# Minibinder mutations against a Saganbacteria CARD domain-containing protein

The target is a CARD domain-containing protein from Saganbacteria, possibly a single domain of it.

Target sequence: MADNDAIIKLQEDIKRFLEVYQVLSPEGKAQFEAQMAGAIKDRDEKTKKLYQALLQAAKDGREIEEAIEEMKKASSS

Starting binder sequence: SDLNISIEEAEALRAQLEEEMEELEEEIEELEAEIAALEAEGSPAALAEAARLSLLVIILNLRLVIKIVFVGILYNHIKEEKEKEKKKKHN

Structure prediction before any mutation:
């Protein structure tokens, strides 16, 4: 099974991700999205879906619980 | 930039994130080597353990990507703030 500590640390990073995106200007959000696109461009499709779901949750202003549910749905398809 | 932090604060946070990224990269490398060894063994128990570790690698890679994005944002913030200081001194 995955290490519980690793999951907790991931949740903390996701929370920071969501919070940072919300305070950015439109130009800052565009840069954030460009950095994300570059970071995921060489990863497999399942991994890309996880990251894309996280980005969409940030764009929708979702809280961490909703963001995690969207990521779980993306990884199941 | 949109961030309300000084250049010094941004540089310290970037350095901290880069250290965390190095630690994640080392952990991922160790896990990938262990996964490869388990897959080479090939027993049902070894393959089950390799699958479990592969899920952990996915988690660690997602954390790594998030930190990469933050470092890029901080880099741009620092660059923008230094340009603002240069323009104020020039003008």
């Amino acid at each position: 099974m995955a290490d519980n500590d690793a999951i907790i640390k991931l949740q903390e990073d996701i929370k920071r991700f969501l919070e940072v995106y919300q305070v950015l200007s439109p130009e800052g959000k565009a840069q954030f999205e460009a950095q994300m696109a570059g970071a995921i461009k060489d990863r497999d499709e399942k991994t890309k879906k996880l990251y894309q779901a996280l980005l969409q949750a940030a764009k929708d202003g979702r809280e961490i619980e909703e963001a995690i549910e969207e990521m779980k749905k993306a990884s199941s398809s | 930039s949109d961030l309300n932090i000084s250049i010094e604060e941004a540089e310290a946070l970037r350095a901290q994130l880069e250290e965390e990224m190095e630690e994640l990269e080392e952990e991922i490398e160790e896990l990938e080597a262990e996964i490869a060894a388990l897959e080479a063994e090939g027993s049902p128990a070894a393959l089950a353990e390799a699958a479990r570790l592969s899920l952990l690698v996915i988690i660690l890679n997602l954390r790594l990507v998030i930190k990469i994005v933050f470092v890029g944002i901080l880099y741009n913030h620092i660059k923008e703030e230094k340009e603002k200081e240069k323009k104020k001194k020039h003008n």

All structures are computed, and the binding effects estimated from them have not been tested experimentally.

## Round 1: Ile73 to Thr

Mutating Ile73 to Thr in the binder's second helix is expected to give a stronger binder, and the mutation is kept. Isoleucine rests against target Phe32, whereas the smaller, more polar threonine only grazes target Val20, Leu24, Phe32 and Gln35. These contacts do not explain the gain.

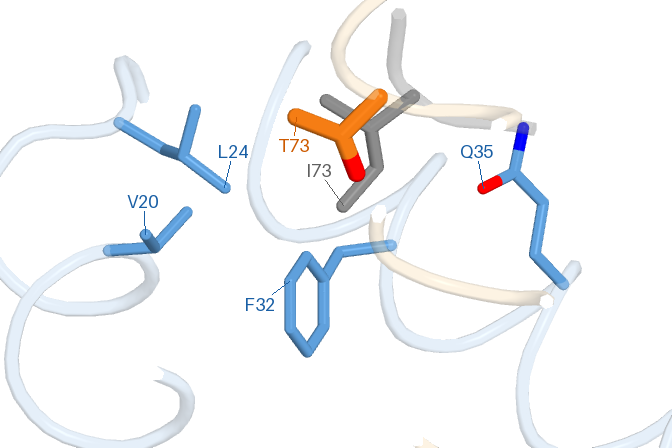
Ile73 (gray) to Thr (orange), with target Val20, Leu24, Phe32 and Gln35 in blue. Each close-up shows one of several predicted models, with close polar atoms joined by dashes; the text goes by what most predictions agree on, which may be fewer bonds.

## Round 2: Leu13 to Gln

With Leu13 to Gln in the first helix, the design is expected to be a stronger binder and becomes the best so far. Both side chains merely brush target Arg16, and binder Asp2 loses contacts with target Leu24 and Ser25, so the cause is unclear.

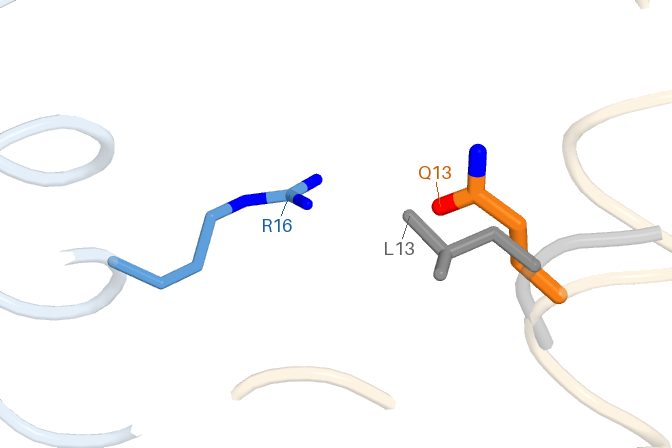
Leu13 to Gln, beside target Arg16.

## Round 3: Phe70 to Asn

Phe70 to Asn, in the second helix, is expected to make a much weaker binder and is discarded. The ring lies against target Arg16, Phe17 and Val20, while asparagine makes only glancing contacts. A short polar group probably covers this largely nonpolar patch poorly.

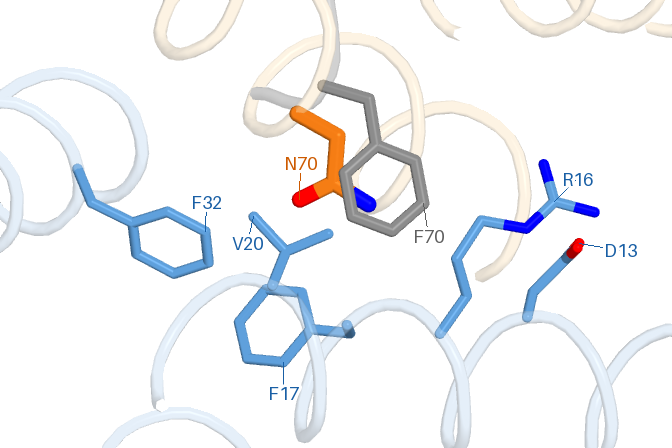
Phe70 to Asn, with target Arg16, Phe17, Val20 and Phe32.

## Round 4: Leu62 to Asn and Phe70 to Leu

Together, the second-helix mutations Leu62 to Asn and Phe70 to Leu are expected to yield a weaker binder, and the pair is dropped. Asn62 retains contact with target Leu10 and Tyr51, adding Leu50 and hydrogen bonds to Tyr51. Leu70 keeps target Arg16 and Val20 but loses Phe17. This round alone cannot assign the loss to either mutation.

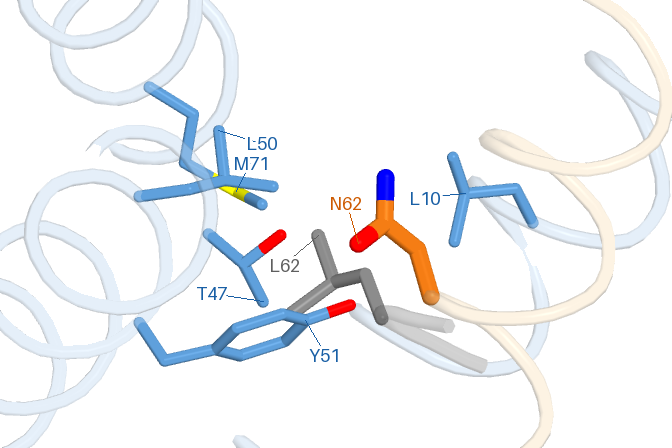
Leu62 to Asn, with target Leu10, Leu50, Tyr51 and Met71.

## Round 5: Val65 to Asp

A weaker binder is expected from Val65 to Asp in the second helix, so valine stays. Both residues contact target Ala39 and Tyr51, and aspartate adds a backbone hydrogen bond to Tyr51 and turns the contact with target Arg43 into a salt bridge. The cost of partly burying a charge may outweigh these bonds.

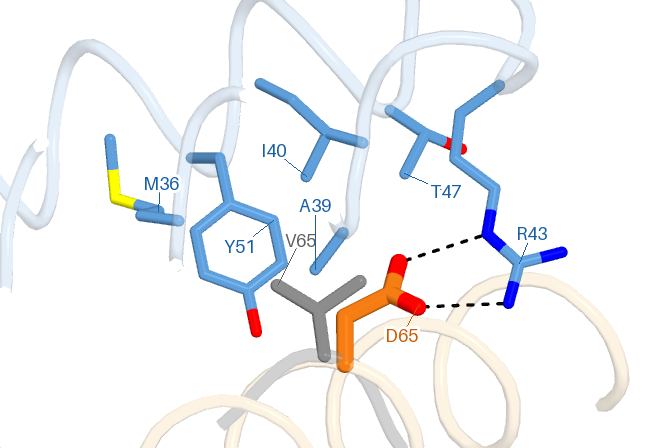
Val65 to Asp, with target Ala39, Arg43 and Tyr51.

## Round 6: Leu62 to Lys

The Leu62 to Lys variant is expected to be a much weaker binder and is set aside. Lysine touches target Leu10 and Leu50 but trades leucine's packing against target Tyr51 for a backbone hydrogen bond. Binder Ile66 also shifts from target Leu54 to Tyr51. This hydrophobic site probably accommodates a charge poorly.

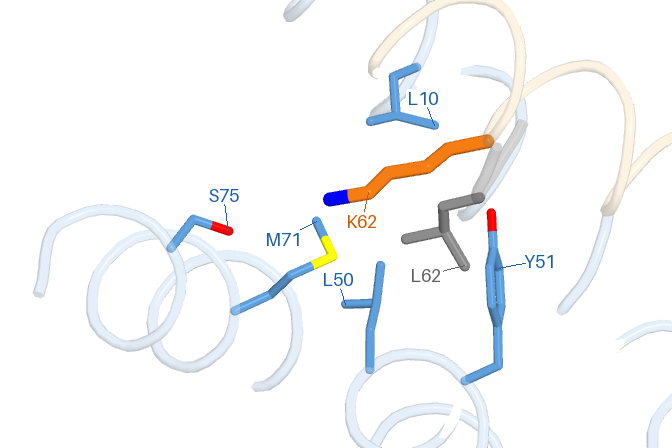
Leu62 to Lys, among target Leu10, Leu50, Tyr51 and Met71.

## Round 7: Ser1 to Tyr

Ser1 to Tyr, in the binder's N-terminal loop, is expected to produce a much weaker binder and is not kept. Serine lightly touches target Leu24 and Ser25, whereas tyrosine skims target Val20 and Val23. Such faint contacts leave the size of the loss unexplained.

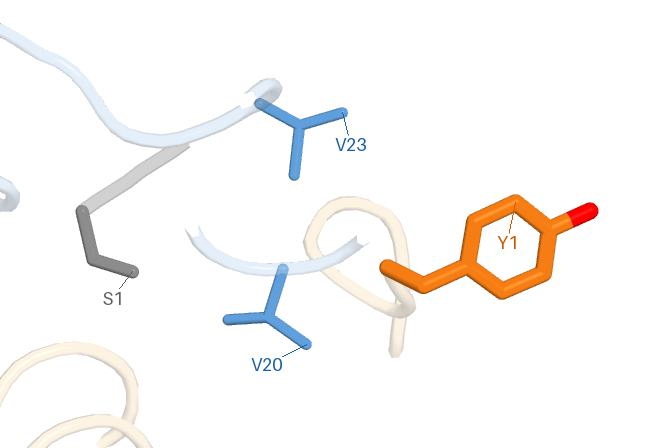
Ser1 to Tyr near target Val20 and Val23, with the old binder overlaid on the new pose.

## Round 8: Arg63 to Ser and Glu80 to Lys

Combining Arg63 to Ser and Glu80 to Lys in the second helix is expected to give a stronger binder, and both are carried forward. Arg63 lies along target Lys9 and Leu10 and forms a salt bridge with target Asp13; serine makes just a hydrogen bond to Asp13. Glu80 has no stable target contact, but Lys80 pairs with the oppositely charged target Glu27. Binder Ile59 and Leu62 also gain contacts with target Ile7 and Met71, respectively. Either mutation could be responsible.

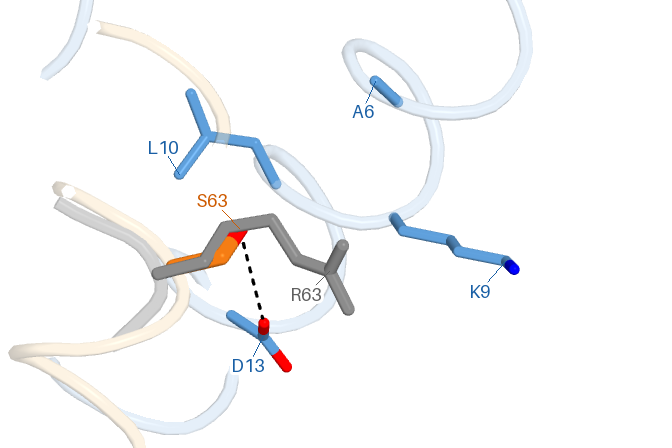
Arg63 to Ser, with target Lys9, Leu10 and Asp13.

## Round 9: Asn61 to Val and Asn76 to Phe

The design with Asn61 to Val and Asn76 to Phe, both in the second helix, is expected to be a weaker binder and is discarded. Hydrogen bonds from Asn61 to target Arg43 and Tyr51, and from Asn76 to target Gln31, give way to packing against Arg43 and Gln31. Binder Lys80 loses its salt bridge too. The lost polar contacts may matter, although neither mutation is isolated.

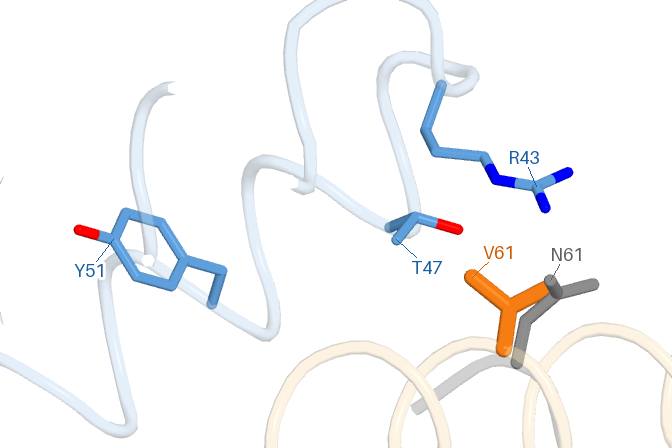
Asn61 to Val, with target Arg43, Thr47 and Tyr51.

## Round 10: Ser63 to Arg

Reverting Ser63 to Arg is expected to leave binding essentially unchanged, so serine remains. Arginine replaces the hydrogen bond to target Asp13 with a salt bridge and regains target Lys9 and Leu10, while binder Ile59 loses target Ile7. Since either residue serves here, the gain in round 8 probably comes from Lys80.

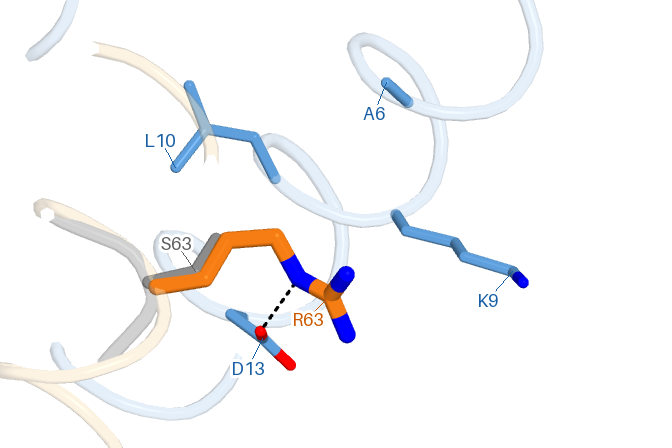
Ser63 to Arg, with target Lys9, Leu10 and Asp13.

## Round 11: Ser1 to Tyr

Repeated on the best design so far, Ser1 to Tyr is expected to give a much weaker binder and is dropped. Serine now sits against target Ser25, their backbones hydrogen-bonded. Tyrosine only brushes target Val23, Leu24 and Ser25, and binder Lys80 loses its salt bridge. The bulky ring may unseat the terminus.

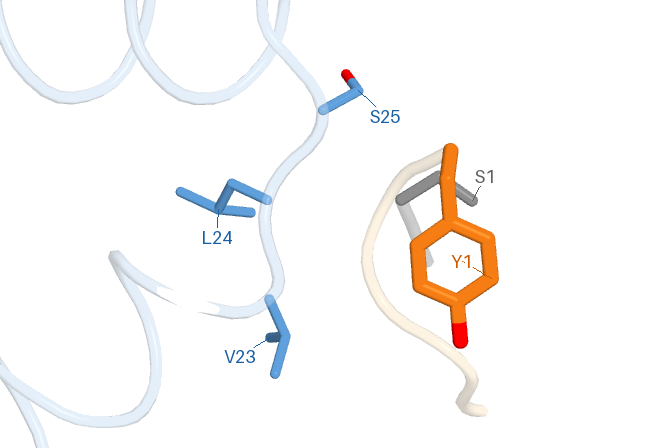
Ser1 to Tyr, beside target Val23, Leu24 and Ser25.

## Round 12: Val65 to Ile

Val65 to Ile is expected to make a weaker binder and is not retained. Valine here contacts target Met36 and Tyr51; isoleucine exchanges Met36 for target Ile40 and Arg43. Binder Asn61, Leu62 and Lys80 each lose a contact, suggesting that even one extra carbon disturbs the helix's fit.

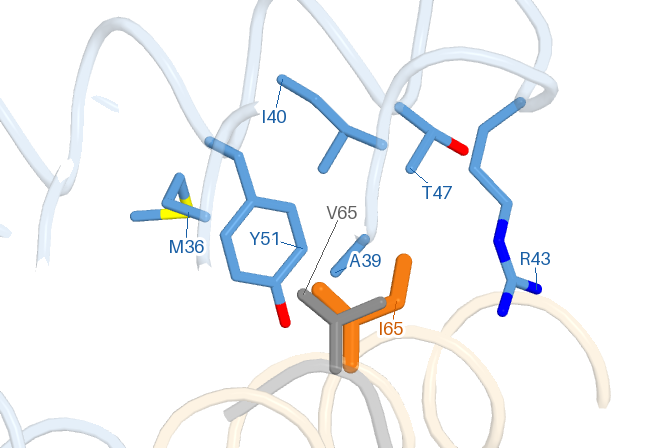
Val65 to Ile, with target Met36, Ile40, Arg43 and Tyr51.

## Round 13: Ser1 to Val and Asn76 to Phe

A weaker binder is expected when Ser1 to Val accompanies Asn76 to Phe, and neither is kept. Val1 preserves the backbone hydrogen bond with target Ser25 but not the packing. Phe76 rests against target Glu27 and Gln31, unable to replace asparagine's hydrogen bond to Gln31. Either loss could contribute.

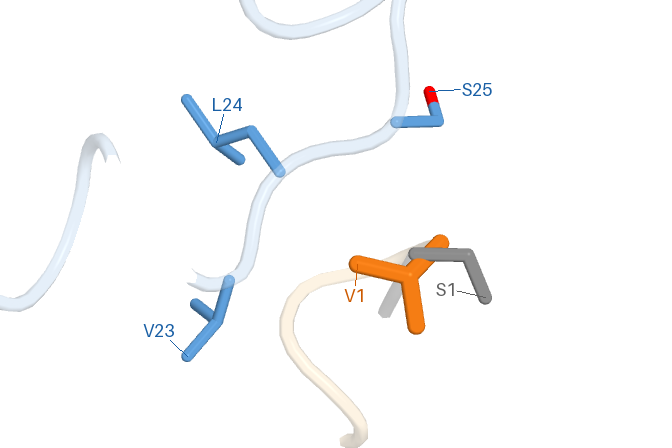
Ser1 to Val, beside target Val23, Leu24 and Ser25.

## Round 14: Val65 to Leu

With Val65 to Leu, the design is expected to be a weaker binder, so valine stays. Leucine keeps target Tyr51 but leaves target Met36 for Ala39 and Arg43. Binder Asn61, Leu62 and Lys80 lose the same contacts as with isoleucine, again suggesting limited room.

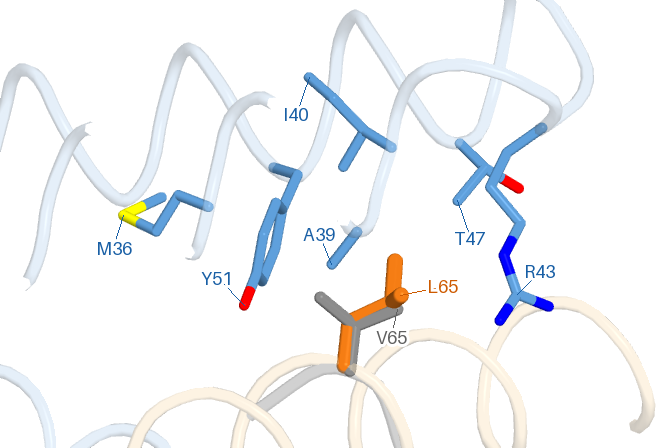
Val65 to Leu, with target Met36, Ala39, Arg43 and Tyr51.

## Round 15: Leu56 to Arg

Leu56 to Arg, in the second helix, is expected to give a comparable binder and is not adopted. Both residues lie against target Asp3, and arginine adds salt bridges to target Asp3 and Asp5. Competition from water may leave these pairs with little net benefit.

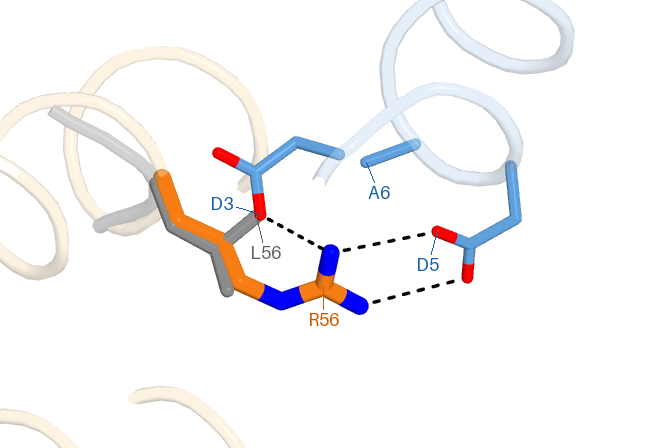
Leu56 to Arg, with target Asp3, Asp5 and Ala6.

## Round 16: Phe70 to Leu

On its own, Phe70 to Leu is expected to yield a stronger binder and is kept. Leucine still covers target Arg16 and Val20, while binder Val69 takes over the contact with target Phe17. Binder Gln13 gains a hydrogen bond to target Arg16, and binder Asn61 loses one to target Tyr51. A smaller hydrophobic residue may let its neighbors settle closer. The result points to Asn62 as the liability in round 4, although the backgrounds differ.

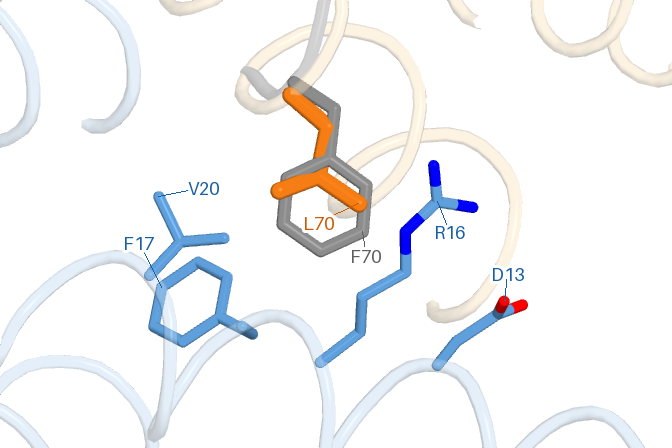
Phe70 to Leu, with target Arg16, Phe17 and Val20.

## The final design

The best design overall carries Leu13 to Gln, Arg63 to Ser, Phe70 to Leu, Ile73 to Thr and Glu80 to Lys. It is expected to be a much stronger binder than the starting design, and its interface is predicted with confidence.

Final binder sequence: SDLNISIEEAEAQRAQLEEEMEELEEEIEELEAEIAALEAEGSPAALAEAARLSLLVIILNLSLVIKIVLVGTLYNHIKKEKEKEKKKKHN

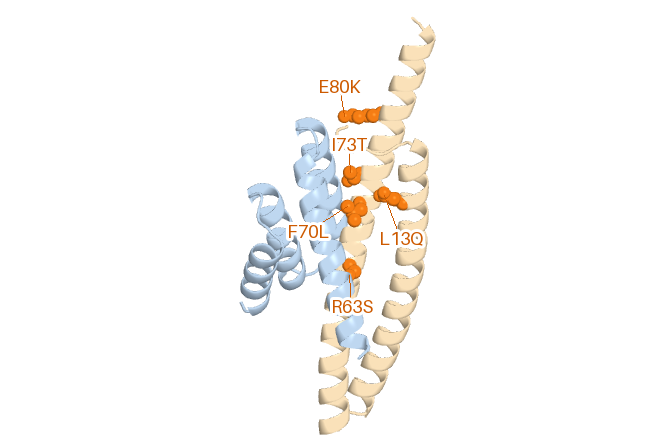
The final complex, with the target pale blue, the binder pale orange and the mutated side chains as orange spheres.

## What the target wants from a binder

The predictions favor a helix with a hydrophobic face. Binder Ile59 and Leu62 meet target Leu10, Leu62 and Val65 meet target Tyr51, and Ile66, Val69 and Leu70 cover the surface around target Phe17. Among the residues tried, valine fares best at position 65 and leucine at 62 and 70.

Around this core, the favored design is polar: binder Gln13, Asn61 and Asn76 hydrogen-bond to target Arg16, Arg43 and Gln31, respectively, and threonine is preferred to isoleucine at 73. Target Asp13 pairs with binder Lys67 and accepts either serine or arginine at 63. Lysine appears useful at 80, although its salt bridge to target Glu27 is not a steady feature of the final model.

The predictions argue against polar or charged residues at binder positions 62 and 70, extra bulk or a negative charge at 65, and tyrosine at 1. Phenylalanine at 76 is suspect but is never tested alone. Added salt bridges do not guarantee a predicted gain, least of all within the hydrophobic face.